The starting design is a 64-residue minibinder that lays its first strand alongside a strand of the target, a peptidase S9 prolyl oligopeptidase catalytic domain-containing protein from Lactobacillus delbrueckii. All structures and binding outcomes described here are computed predictions, not measurements.

Target sequence: MLNYPIVYGNGGISDYQFLKEYFWEYKRQNPNTEMVLLGESYGGYLASLFAAEYIFRKIIAISAFTSIAYQELFSSERSWLKDYLSENALDFYTLCRDNKVNTRTIFINGSRDSRVPYQQFLVLPFMKKFKVNILPGFTHRESRTRLEYVVSLIKQEL

Starting binder sequence: MLSGYPDLLPLNKKNKKKIVVARYSSKDAKEEIKYGKKLLKKLKIKNYDIFAIDDKGNILLYAK

The predicted pose of the binder on its target:
């Protein structure tokens, strides 16, 4: 179970499906446990896909991309991401478009992040269940000051 | 506000809150767990699991 097959070329599908099965089993075994999902970078993208499930009370996605199409056009990582993701991968943009955001989802992204340009949040179809926090001046790179802002924002949600 | 949870804060007994952290972006899943613990410590969250996912699809679990 823990030795999941290589996901290169199947990102957003095989890793998502594996985690979904794992998280459902965990929830089944722990029915009284409130579950909050926290993801960062690609893990933030994966976390945002779980907004369509009924597993988590809340999802917090840090430096997450929401639009594969936007990433392929404008991300500094577009070449790698194109090779890594399945051609059938979904994204949070599509969940919004299809009215499938079922979980309170909070995004925290830097305004100068070239790996995940924040402008992709400006074109998301509006949904009451998601909130976007753009940190002015911050890149994708972690720093002590960025961590302090992230902690403060998470505290507001918990 | 933790909307819909009048019996969670302050917790007086039965309900358990567990933060499940999925971390991916790293060549080193152990460092992702270390970072997750640091974040949860600053949030004063004591009951959690951290799942770190590497770029090969391996999942490391830290249960606390």
């Amino acid at each position: 179970m823990l030795n999941y097959p290589i996901v290169y070329g199947n990102g957003g599908i095989s890793d998502y499906q594996f985690l979904k099965e794992y998280f459902w089993e965990y929830k089944r075994q722990n029915p009284n446990t409130e579950m909050v999902l926290l993801g960062e970078s690609y893990g933030g993208y994966l976390a945002s896909l779980f907004a369509a499930e009924y597993i988590f009370r809340k999802i917090i996605a840090i430096s997450a991309f929401t639009s594969i199409a936007y990433q392929e056009l404008f991300s500094s990582e577009r070449s790698w991401l194109k090779d890594y993701l399945s051609e059938n991968a979904l994204d949070f943009y599509t969940l919004c478009r299809d009215n499938k955001v079922n979980t309170r989802t909070i995004f925290i992204n830097g305004s100068r992040d070239s790996r995940v340009p924040y402008q992709q949040f400006l074109v998301l179809p509006f949904m009451k269940k998601f909130k976007v926090n753009i940190l002015p001046g911050f890149t994708h790179r972690e720093s002590r000051t960025r961590l302090e802002y992230v902690v403060s924002l998470i505290k507001q949600e918990l | 506000m933790l909307s819909g949870y009048p019996d969670l804060l302050p917790l007086n007994k039965k309900n358990k809150k567990k933060i499940v952290v999925a971390r991916y972006s790293s060549k080193d899943a152990k460092e992702e767990i270390k970072y997750g613990k640091k974040l949860l410590k600053k949030l004063k969250i004591k009951n959690y699991d951290i799942f770190a996912i590497d770029d090969k699809g391996n999942i490391l679990l830290y249960a606390k």

Binder K18, V20 and A22 pair through backbone hydrogen bonds with target E34, V36 and L38. On one side, the binder's second helix sets K38, L39, K42 and L43 against a target helix bearing L147, V151 and I154. On the other, binder F51 and I59 meet the aromatic target residues F18, Y22 and F23. This design is the initial running best.

With the running best as the baseline, L43T keeps predicted affinity about level and is not carried forward. The leucine rests on target V151, I154 and K155. Threonine retains V151 and I154, and binder I45 picks up target L158, which may offset the smaller side chain.

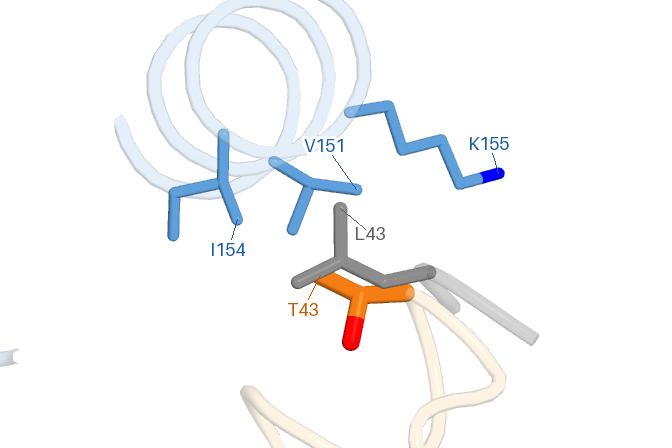
L43T, with the old side chain in gray, the new one in orange and target V151, I154 and K155 in blue. Here and below, any dashes link polar atoms that lie close in one sampled model; the discussion ignores those that don't recur across predictions.

There is reason to expect that I59V makes binding neither stronger nor weaker, so isoleucine stays. This third-strand position trades target F18 for target Y4, apparently exchanging one aromatic partner for a comparable one.

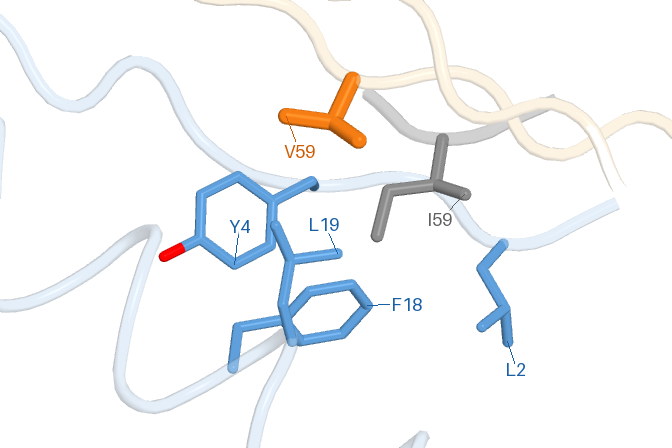
I59V with target L2, Y4, F18 and L19.

For L43G, predicted binding drops sharply, and the edit is set aside. The candidate cannot be placed reliably on the target. Glycine leaves no side chain to cover target V151 and I154 and tends to destabilize helices, and either effect could be responsible.

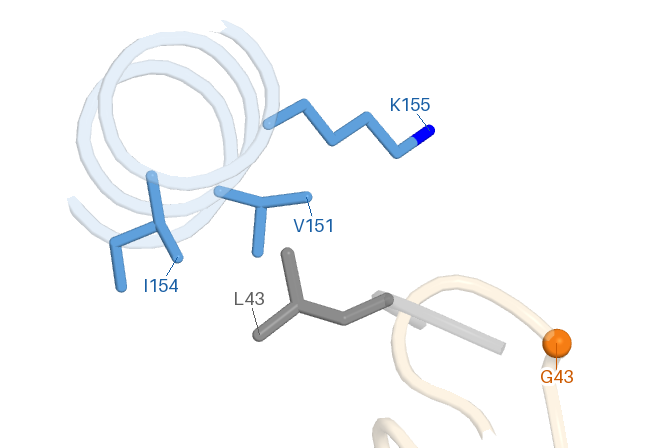
L43G laid onto the earlier pose, with target V151, I154 and K155.

Modelled binding by the K42E candidate resembles that of the running best, which stands. The pose shifts, and this helix residue moves from target L147 to V151. Tolerance of a reversed charge suggests that lysine's positive tip matters little in this setting.

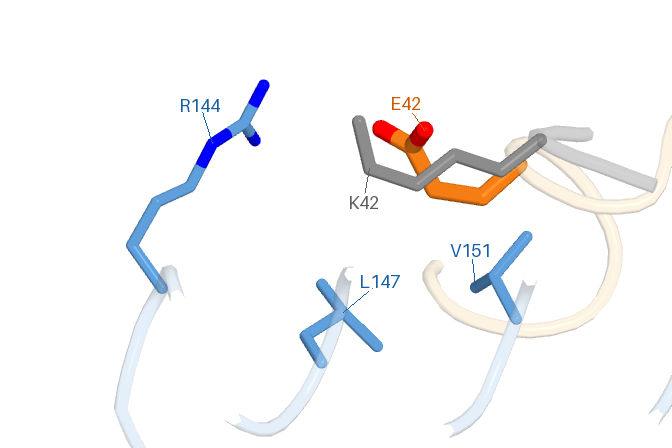
K42E with target R144, L147 and V151.

Relative to the running best, V21Y+L39W+L43F lowers predicted affinity and is not kept. The original aliphatic residues touch target L38 and the helix face around I154, whereas the candidate has no dependable placement. The bulky rings may crowd this surface, but no single edit can be blamed.

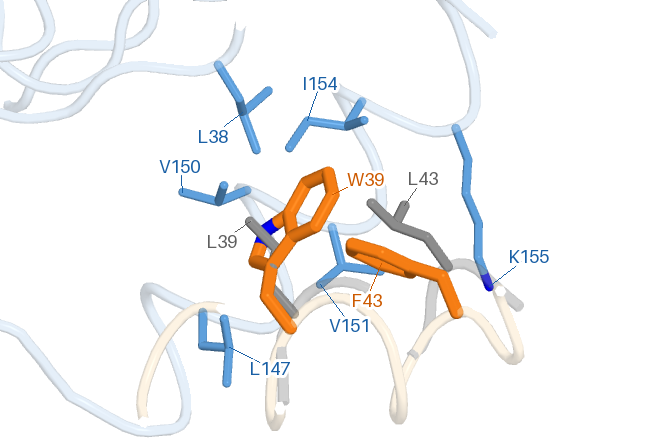
L39W+L43F laid onto the earlier pose, with target L38, L147, V151 and I154.

L43D is expected to make binding much weaker, and leucine remains. No trustworthy arrangement of the complex emerges. Aspartate would bring a charge against nonpolar target V151 and I154; together with the threonine and glycine results, this suggests a need for some uncharged bulk here.

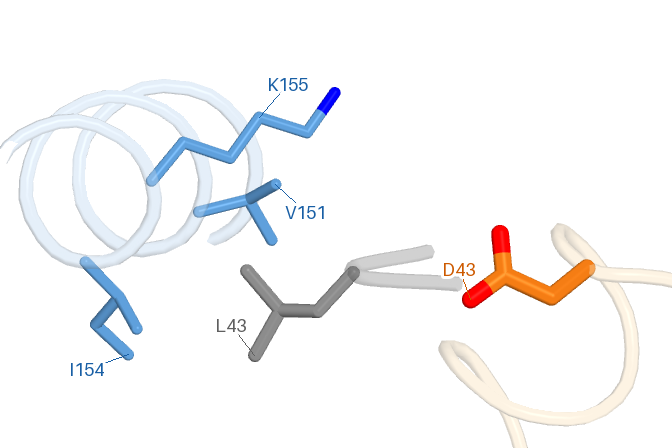
L43D laid onto the earlier pose, with target V151, I154 and K155.

With L39A, computed binding falls steeply, and the edit is dropped. Binder L39 reaches from the second helix to target I154, while the alanine candidate's placement is uncertain. Since alanine suits helices, lost hydrophobic packing is the likelier cause.

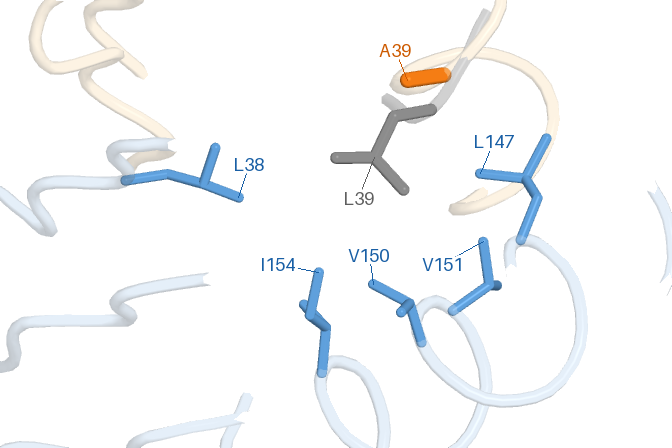
L39A with target L38, L147, V150, V151 and I154.

Predicted binding by the K17Y candidate far surpasses that of the running best, which it replaces. In the loop before the first strand, lysine leans only on target E34, while tyrosine also reaches V36. Its ring plausibly covers more nonpolar surface at the end of the paired strands.

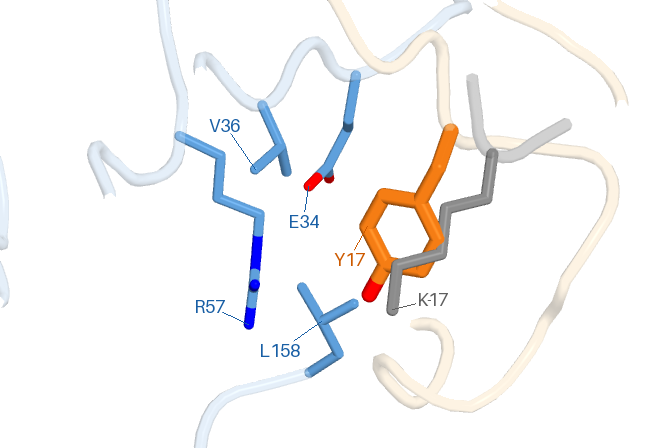
K17Y with target E34, V36, R57 and L158.

Against this new baseline, Y24G raises predicted affinity and is carried forward with K17Y. The first-strand tyrosine lies against target Y42 and W80; glycine gives up that packing but forms a backbone hydrogen bond with target E40. Binder R23 also settles against E40 and loses its salt bridge to target E142. Removing the ring seems to let the strands pair further.

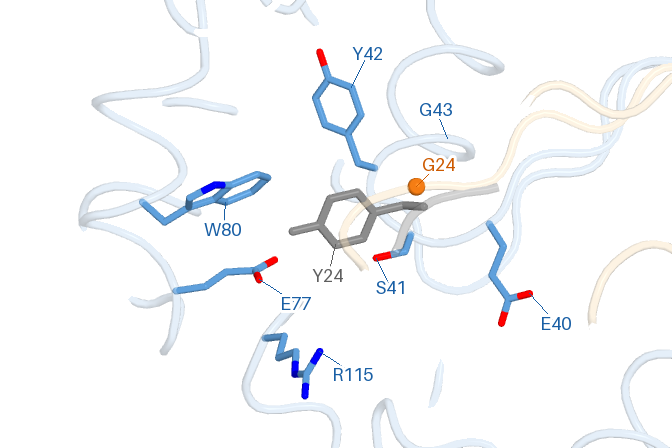
Y24G with target E40, Y42, G43 and W80.

There is reason to expect that A22Y makes binding far weaker, and this candidate is discarded. The alanine pairs with the backbone of target L38 and E40 and sits against G43, but tyrosine only grazes E40 and G43. Binder V20, V21 and R23 also lose packing, suggesting that the ring does not fit with the strands aligned this way.

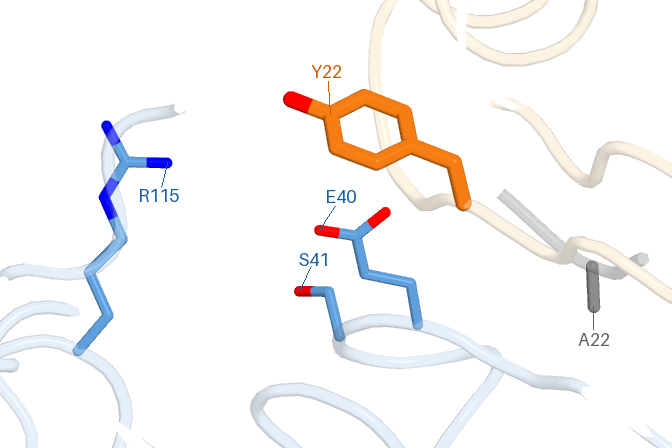
A22Y with target E40, S41 and R115, the old binder laid onto the new pose.

For V20L+L43V+D49G, modelled binding goes far down, and none of the edits is kept. Binder V20 pairs with the target strand and nestles among F23, L37 and F56; in the shifted pose, leucine merely brushes target E40. Binder V43 still meets target V151 and I154, while D49G removes a hydrogen bond to target Y22. Disrupted strand pairing is a plausible cause, though the edits are not separated.

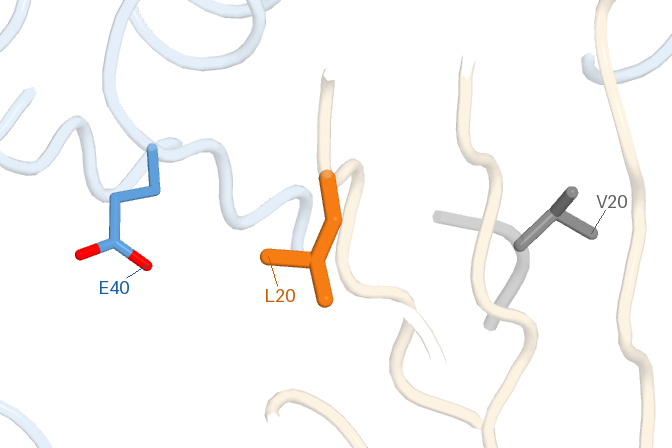
V20L with target E40, the old binder laid onto the new pose.

Computed binding by the Y17K+A22Y+R23I candidate greatly exceeds that of the running best, and all three edits are adopted. The binder strand slips by one residue: V21 takes over the former contacts of V20, and I23 assumes the backbone pairing with target L38 and E40. Where arginine formed a salt bridge with E40, isoleucine tucks against target F23, L37 and G43. Binder Y22 now lies on target L38 and hydrogen-bonds to E40 and R141, while the restored K17 exchanges tyrosine's packing for a backbone bond to target E34. The new alignment may explain why A22Y is accommodated here but not alone, although the gain belongs to the combination.

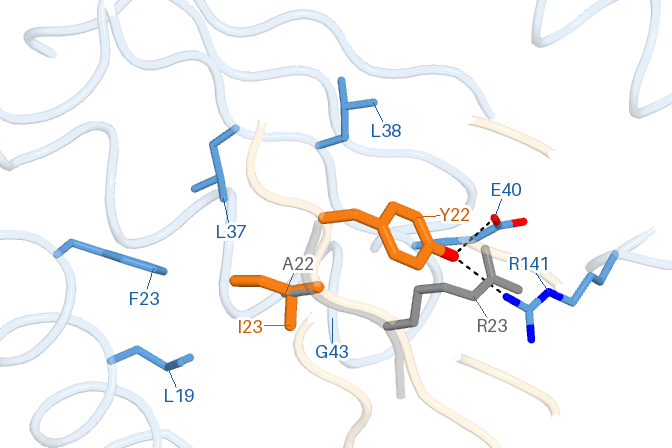
A22Y+R23I with target F23, L37, L38, E40, G43 and R141.

Compared with the running best, K17Y+I53W+D55W greatly lowers predicted affinity and is rejected. Binder W53 engages target Y42 and Y84, which isoleucine hardly reaches, but W55 keeps only the packing on target W80, without the backbone hydrogen bond. As the pose shifts, binder Y17 moves to target V36 and K18 loses its salt bridge to target E34. The earlier benefit of K17Y evidently does not guarantee a gain in another context.

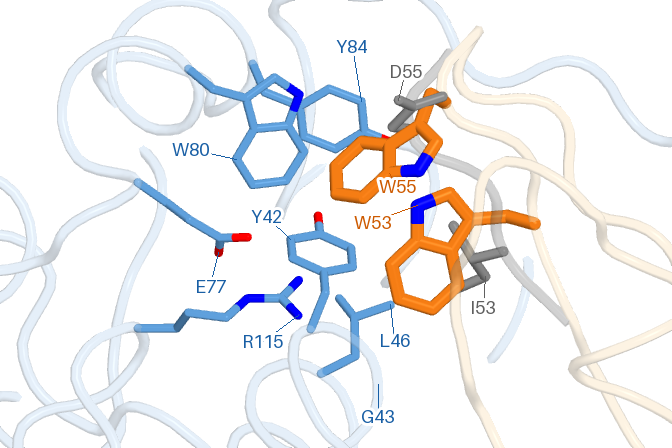
I53W+D55W with target Y42, L46, W80 and Y84.

D54V+D55F+K56F is expected to weaken binding severely and is not retained. At the end of the second strand, binder V54 gains packing on target Y42 and L46, but neither loop phenylalanine finds a lasting partner, and the hold of D55 on target W80 disappears. The pose shifts, taking binder F51 off target L19 and Y22. Added hydrophobicity seems a poor substitute for these contacts.

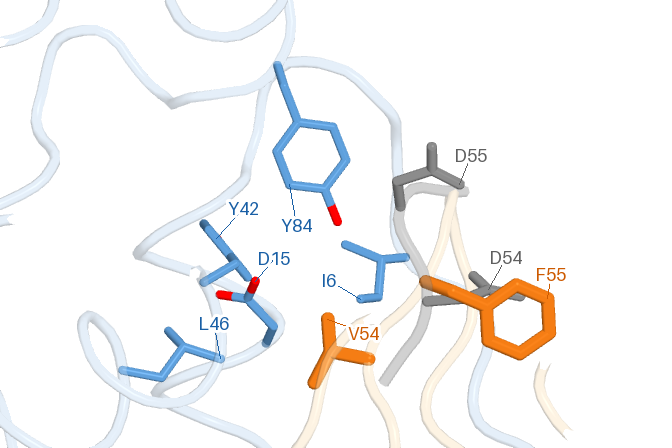
D54V+D55F with target Y42, L46 and Y84, the old binder laid onto the new pose.

With K42W, predicted binding stays about level, so lysine is kept. Both side chains cover target L147 and V151. Tryptophan loses the salt bridge to target E148 while its backbone bonds to K155, again suggesting that this helix position needs no particular charge.

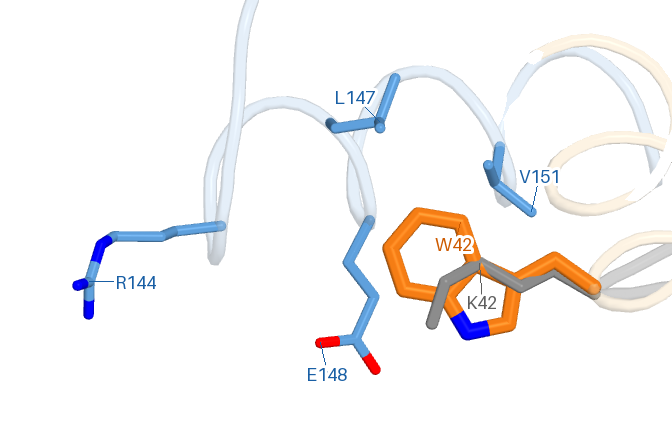
K42W with target R144, L147, E148 and V151.

Modelled binding by the Y22M candidate trails that of the running best, and tyrosine stays. Methionine enters the hydrophobic site around target F23, L37 and L46 and takes over backbone pairing with L38 and E40, apparently restoring the earlier strand alignment. That packing may not repay the loss of tyrosine's hydrogen bonds to target E40 and R141.

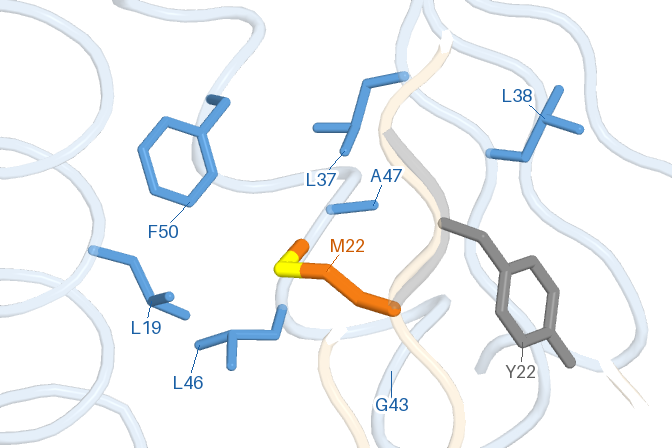
Y22M with target L37, L38, G43, L46, A47 and F50.

With the running best as the baseline, V21T leaves predicted affinity about unchanged and is not adopted. Threonine preserves the backbone bonds to target V36 and L38 and the packing on F23 and L37, losing only F56. Its valine-like branched shape probably accounts for the tolerance.

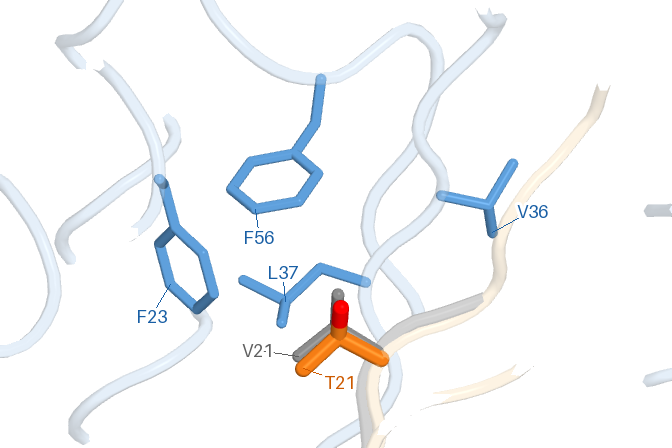
V21T with target F23, V36, L37 and F56.

The best design overall is the Y17K+A22Y+R23I candidate, which is predicted to bind far better than the start. Because position 17 returns to lysine, its net edits are A22Y+R23I+Y24G.

Final binder sequence: MLSGYPDLLPLNKKNKKKIVVYIGSSKDAKEEIKYGKKLLKKLKIKNYDIFAIDDKGNILLYAK

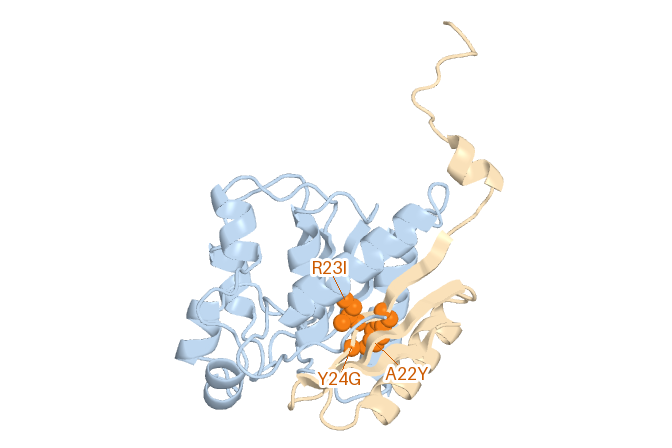
The final complex, with the target in pale blue, the binder in pale orange and side chains that differ from the start as orange spheres.

The predictions favor a binder whose first strand pairs with the target from E34 to E40, here through binder I19, V21 and I23. Branched side chains at binder 21 and 23 suit the hydrophobic site around target F23 and L37. In this alignment, tyrosine at binder 22 reaches the charged target residues E40 and R141. Glycine is preferred to tyrosine at binder 24, though that comparison comes from the earlier alignment.

On the helix side, the predictions favor leucine at binder 39 and leucine or threonine at 43, facing the patch around target V151 and I154, while position 42 is permissive. On the other flank, the best design keeps binder F51 and I59 on the target's aromatic residues and D55 against target W80. The models disfavor alanine at binder 39, glycine or aspartate at 43, a large ring pointing toward target G43, and the combinations that load the helix face or positions 53 to 56 with bulky hydrophobic side chains.